User: The target is a Bacillales acetyltransferase, a ribosomal protein N-acetylase.

Target sequence: MMITIEKLSIQDAASLFQFEVRNRAFFEKSVPSRGDAYYQYDHFLRGLQALLDEQAQGISFFGLIKNSQGDILGRINLVDIEKDEGIGHLGYRVGEDTAGKGVASQALKVFLEGHVPHLNVRMICAKTTPDNISSQKVLLKNGFEHYDMESETPDDFLHYRLCVV

Starting nanobody: QLQLVESGGGLVQPGGSLRLSCAASGFTFSKSDMAWVRQPHGKGLEYIATIKVRRGTIWYSDSVKGRFTISRDNAKNTLYLQMNSLKPEDTAMYYCAKTEDIYYDYPLLLYKGQGTQVTVSS

This is the structural model for those sequences.
């Protein structure tokens, strides 16, 4: 499947809203709801503007995973970018119809090759849970390495990093 | 053993205020992202406010922005929610939550407490 990563823009509002509505039940199996108000288009637009403001400040990149027809398949983000240290934090997810098809791994590869070089980061951090084998494989396949954080009670995450310089 | 114990809920009239507290133990509170989530009767959980360790970034849902304030005291291992200008639609069970933002703007809930009931009615 041919995919692209496109930086979030206001022109994506309607298609992203439809993606979020379509996948709401799927995502809410693992995370609490953003609330019913988020799923009203005018409230959604205010939330979207907040993301665009973060991008304008240079502290986040919000990516849309799209197929060749321009349909949104998922999201891939680099957030909390520390300008002084060059560290950013990776998060991604794909819609229900796209899950389990290798799209997340392909999207991460495209993101790392096409966008990350322009984001002034030297290191990307990510984390996932021990029971999320699929996410662990996506990270490892794309060159992330697991590392041990100092033991604390309890930490349910595996931590990964990628040096990009 | 990880524990989150909420307190400060109760019955209040519309326009009133409450301050919720959450005592945390069994993990390194100062290094953990935290949130308040609520569950209106017969509905699912929803995030109302989050606070990250990194940069101290705070997020509020549109339904509470401007009325509620999340804060933390790392020396006391305590999370707070100041709730002002309360409305009947704020009636819910309120939970303190330990979170991790692996997706950004949609944090994963790792653990929540037993909750404290907030009822807003005349």

None of these binders has been made or tested; all structures and outcomes are predictions.

The first trial is Y111F, numbering sequentially along each chain. Y111 ends the binder's CDR3 loop and has no lasting target contact. Does its hydroxyl matter?

Advisor: Predicted binding is essentially unchanged. F111 makes no lasting contact either, so the hydroxyl seems dispensable. The parent sequence keeps Y111.

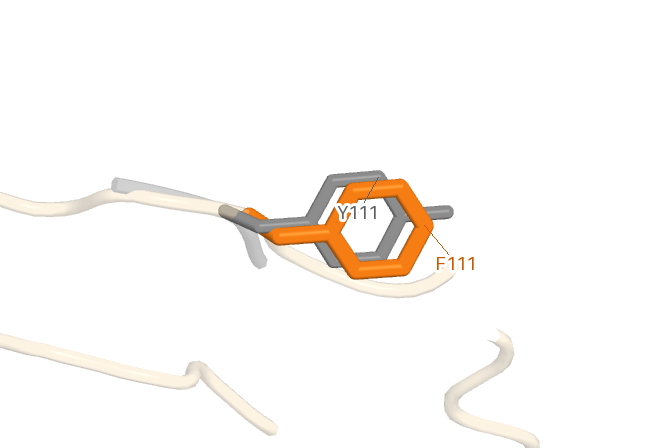
Y111F, with the old side chain gray and the new one orange; target residues, blue in close-ups, are too distant to appear here. Only one of the repeated predictions is pictured each time, with dashes for its possible hydrogen bonds; only those that persist from model to model count as bonds in the text.

User: What about Y106M? This CDR3 tyrosine rests against target F27, V31, R34 and R93.

Advisor: The two are about level by the score, so Y106 stays. Methionine keeps all those contacts but R93, suggesting that this patch does not require an aromatic ring.

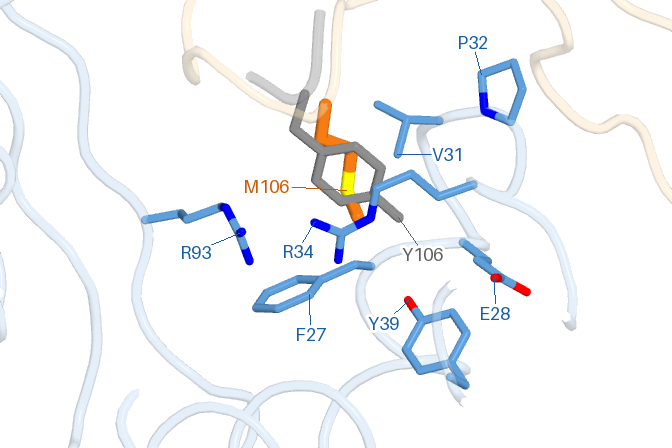
Y106M beside target F27, V31, R34 and R93.

User: Next, Y106P comes with Y104G. Y104 hydrogen-bonds to target E54 and lies against F62 and V79.

Advisor: Predicted binding is improved, and both mutations enter the parent sequence. P106 touches target V31 and R34, while G104 only grazes N77 and G91. Binder D101 gains a backbone hydrogen bond to target K127, though it also nears the negative D80, and binder Y103 reaches target V79. Flexible glycine and rigid proline may let the loop settle differently, but their effects cannot be separated.

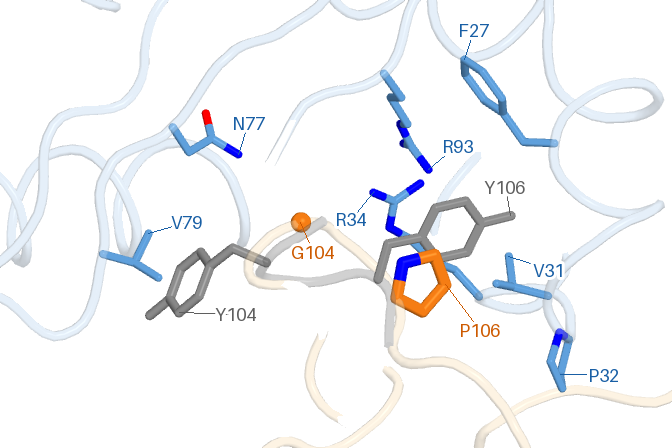
Y104G and Y106P near target V31, R34, N77 and V79.

User: How about R55I with D105Q? R55, in CDR2, hydrogen-bonds to the backbone of target I81. D105 forms a salt bridge with target R34, and its backbone bonds to R34 and R93.

Advisor: There is no clear predicted change, and neither is kept. I55 brushes target D80, while Q105 bonds to the backbone of target Y92 and touches R93. The new contacts may offset the lost ones.

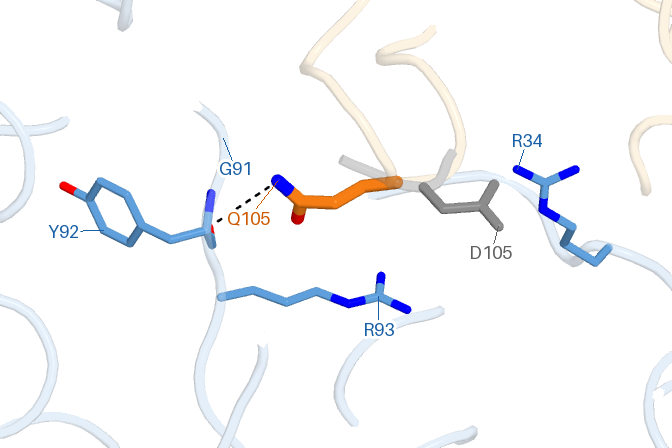
D105Q with target R34, G91, Y92 and R93.

User: L110, late in CDR3, leans on target F157. What does L110N do?

Advisor: It brings a predicted loss, so leucine stays. N110 still meets F157, but a polar amide probably suits that ring less well. Binder D101 also loses its backbone bond to target K127.

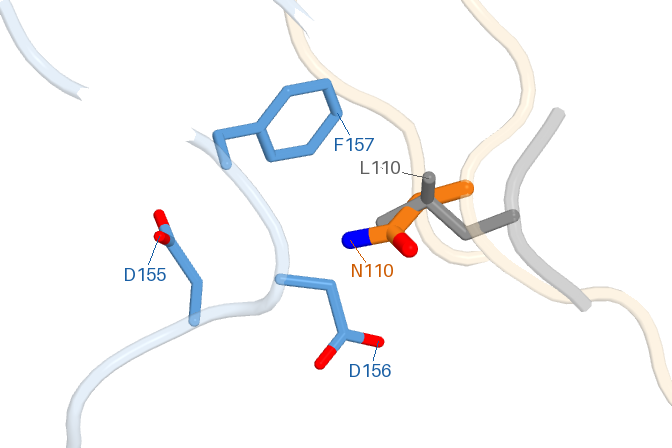
L110N beside target D155, D156 and F157.

User: And R54K with Y103L? R54, in CDR2, forms salt bridges with target D80 and E82 and a hydrogen bond with H89. Y103 sits against target V79, H89, L90 and K127, hydrogen-bonding to the lysine.

Advisor: This variant is less likely to bind, by the model, and is dropped. K54 retains only the E82 salt bridge. L103 lies instead against target Y92 and R93, its backbone bonding to N77. Vacating the tyrosine's site may be costly, though either mutation could be responsible.

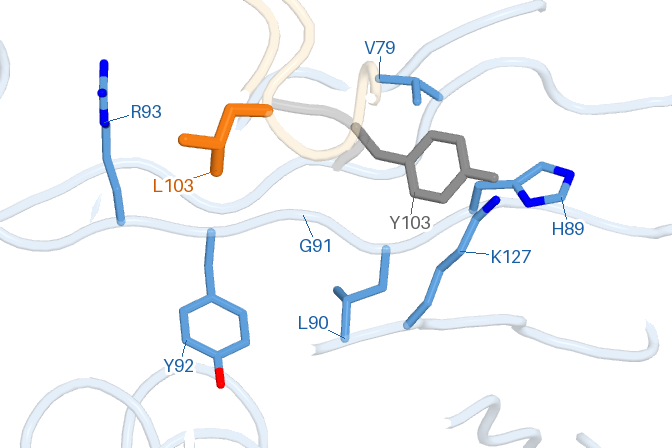
Y103L among target V79, H89, Y92, R93 and K127.

User: What about R54E alone, reversing the charge that faces target D80 and E82?

Advisor: Predicted binding is greatly reduced, and R54 stays. E54 still touches D80 but puts a negative charge close to E82. Repulsion in place of salt bridges is the likely cause.

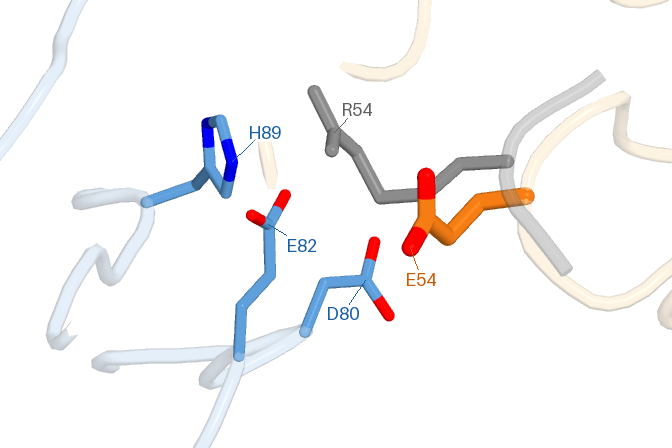
R54E facing target D80, E82 and H89.

User: The next trial combines I102N with Y111F. In the parent sequence, I102 touches target F157, and Y111 now touches target P154.

Advisor: The pair is superior by the score and is carried forward. N102 only skims target V31, and F111 has no stable contact. Binder D105 switches its salt bridge from target R34 to R93, and binder T28 reaches target E152. The mutated residues' own contacts do not explain the gain, and Y111F was neutral in a different background, so credit remains uncertain.

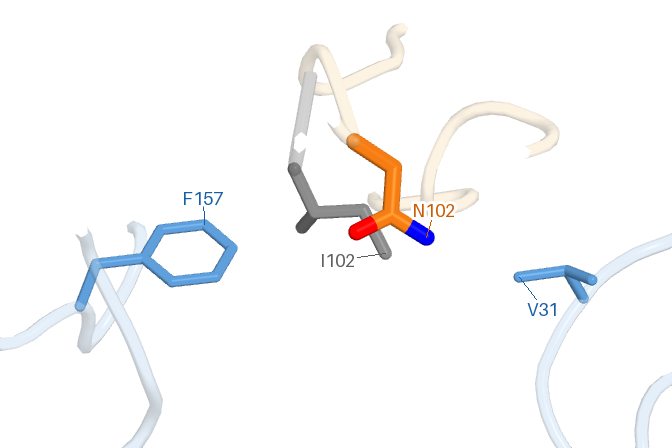
I102N with target V31 and F157.

User: What happens with E100F and D101T? In CDR3, E100 forms a salt bridge with target K127 and touches F157, near D155. D101 bonds to K127 through its backbone and sits near target D80.

Advisor: The predicted loss is large, and both acids stay. F100 contacts target K127, T128 and F157 but cannot form the salt bridge. T101 hardly reaches K127, and binder Y103 loses its hydrogen bond to it. Losing these polar links probably outweighs any relief from nearby negative charges.

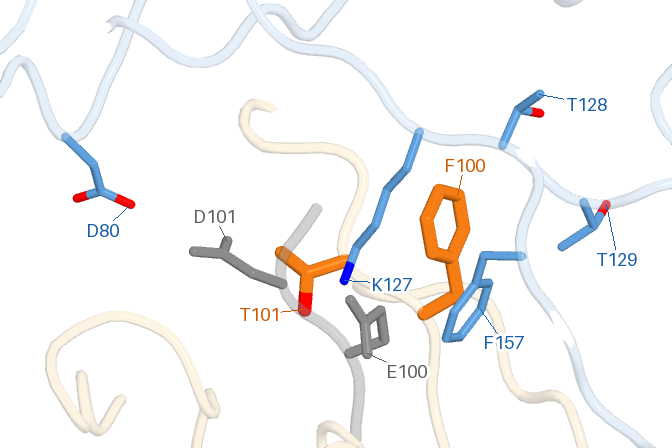
E100F and D101T near target D80, K127, T128 and F157.

User: G104 makes only glancing contact with target R34, F62, N77 and V79. How does G104T fare?

Advisor: It gives a predicted gain and joins the parent sequence. T104 settles against target G91, Y92 and R93, and the backbone of binder D105 gains bonds to target R34 and R93. A small branched side chain seems to fill space that glycine leaves along this strand.

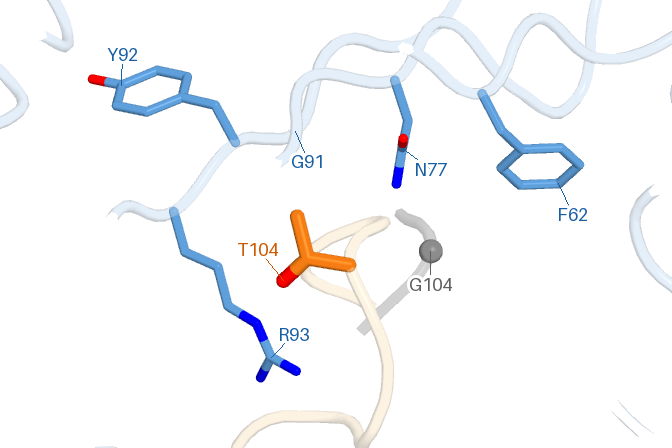
G104T alongside target G91, Y92 and R93.

User: D101 is still near the like charge of target D80. What if D101E lengthens it?

Advisor: Predicted binding is reduced, so aspartate remains. E101 only grazes target K127, and binder Y103 loses its hydrogen bond to that lysine. With the charge preserved, the extra length may be disturbing the local fit.

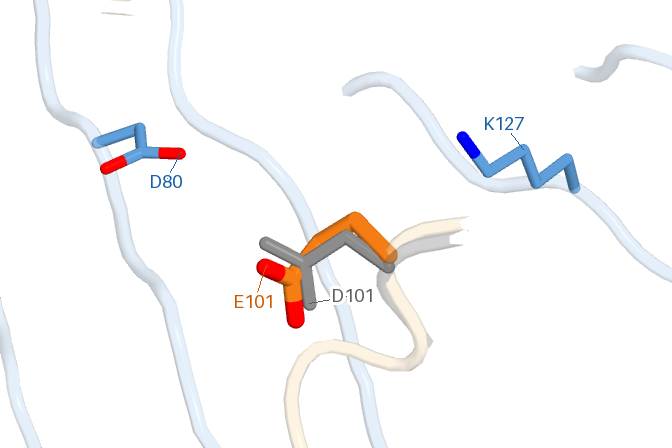
D101E with target D80 and K127.

User: Now R54I, N102I and L108W come together. R54 pairs with target D80 and E82, N102 brushes target G91, and L108, in CDR3, touches target F157.

Advisor: By the model, this design is more likely to bind, and all three are kept. W108 spans target S30, V31, T129 and F157, and I102 regains F157. I54 touches target D80 without salt bridges. Broader packing plausibly compensates, though no mutation is isolated here.

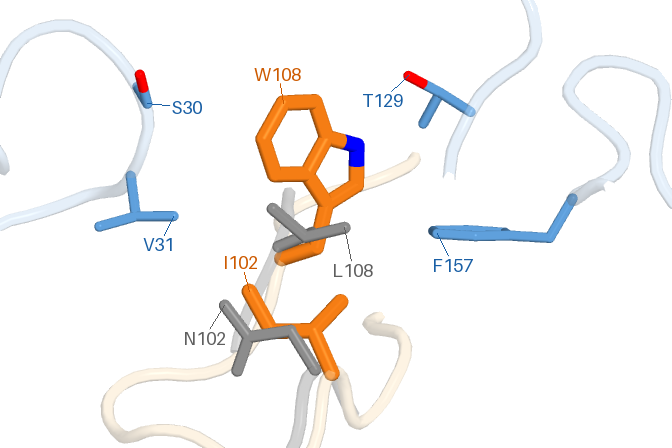
L108W and N102I with target S30, V31, T129 and F157.

User: What about D101F with T104Q? D101 has its backbone bond to target K127, and T104 lies along target G91, Y92 and R93.

Advisor: The result is far inferior by the score and is discarded. F101 loses that bond and scarcely meets target V79, while Q104 turns to target F62 and V79. Binder Y103 also loses contact with target N77 and L90. The larger side chains may displace this stretch of loop.

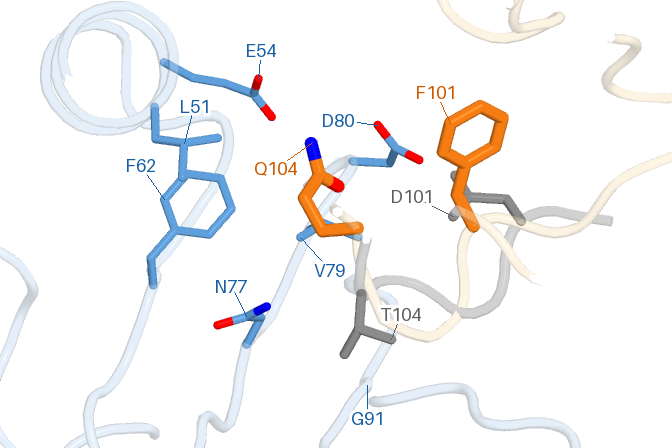
D101F and T104Q near target F62, N77, V79 and D80.

User: Consider Y103V, D105E and W108I. Y103 lies against target V79, H89, L90 and K127, the D105 backbone bonds to target R34 and R93, and W108 covers target S30, V31, T129 and F157.

Advisor: Predicted binding is sharply reduced, and the parent sequence stands. The binder shifts, with V103 making backbone bonds to target Y92 and K127. E105 and I108 only brush target R93 and V31, respectively. The new bonds apparently cannot replace the lost packing and arginine contacts.

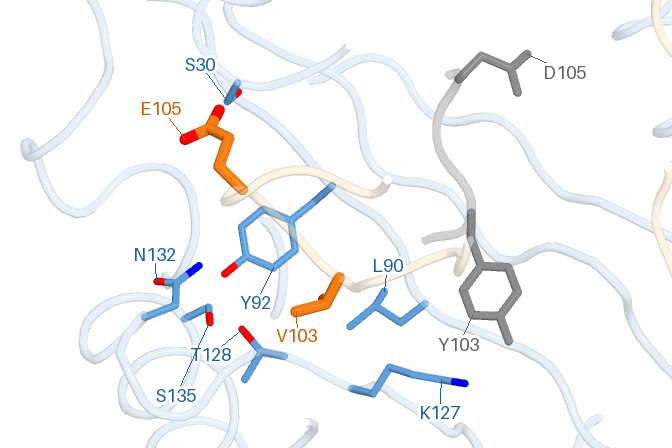
Y103V and D105E near target L90, Y92 and K127, with the old binder overlaid on the new pose.

User: P106Y and W108L restore two starting residues. P106 touches target V31 and R34, and W108 has the same broad footprint. What follows?

Advisor: A large predicted loss follows, so neither is adopted. Y106 touches target F27, V31 and R34 and hydrogen-bonds to Y39, but the pose moves and L108 has no lasting contact. Binder I102 also leaves target F157. Losing tryptophan may matter, or tyrosine may no longer fit the altered loop.

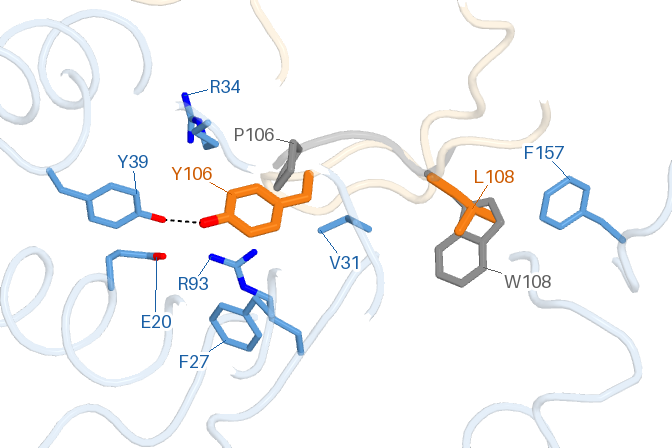
P106Y and W108L with target F27, V31, R34, Y39 and F157.

User: Which design is best overall?

Advisor: It carries R54I, Y104T, Y106P, L108W and Y111F relative to the start. Its predicted binding is greatly improved, and its interface is modelled with confidence.

Final sequence: QLQLVESGGGLVQPGGSLRLSCAASGFTFSKSDMAWVRQPHGKGLEYIATIKVIRGTIWYSDSVKGRFTISRDNAKNTLYLQMNSLKPEDTAMYYCAKTEDIYTDPPWLLFKGQGTQVTVSS

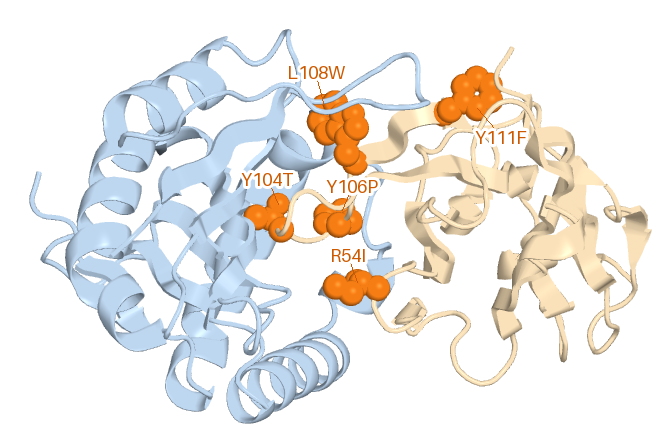
The final complex, with the target pale blue, the binder pale orange and side chains that differ from the start as orange spheres.

User: What does this target want from a binder?

Advisor: The predictions favor an interface carried mainly by CDR3. Binder E100, D101 and Y103 engage target K127 through a salt bridge and hydrogen bonds. Hydrophobic I102, W108 and L110 gather around target F157, although position 102 also accommodates asparagine. Compact T104 fits along target G91 to R93, P106 meets target V31 and R34, and the D105 backbone holds target R34 and R93.

Outside that loop, binder L45 and Y47 contact target P32 and S33, but no trial varies them. Binder K52 and R55 pair with target D80, and position 54 accepts arginine or, in the combination tried, isoleucine.

The predictions disfavor an acid at binder position 54, a polar amide at 110 and a longer acid at 101. Combinations that strip the links to target K127 or shrink binder W108 also fare poorly, even when they create new contacts.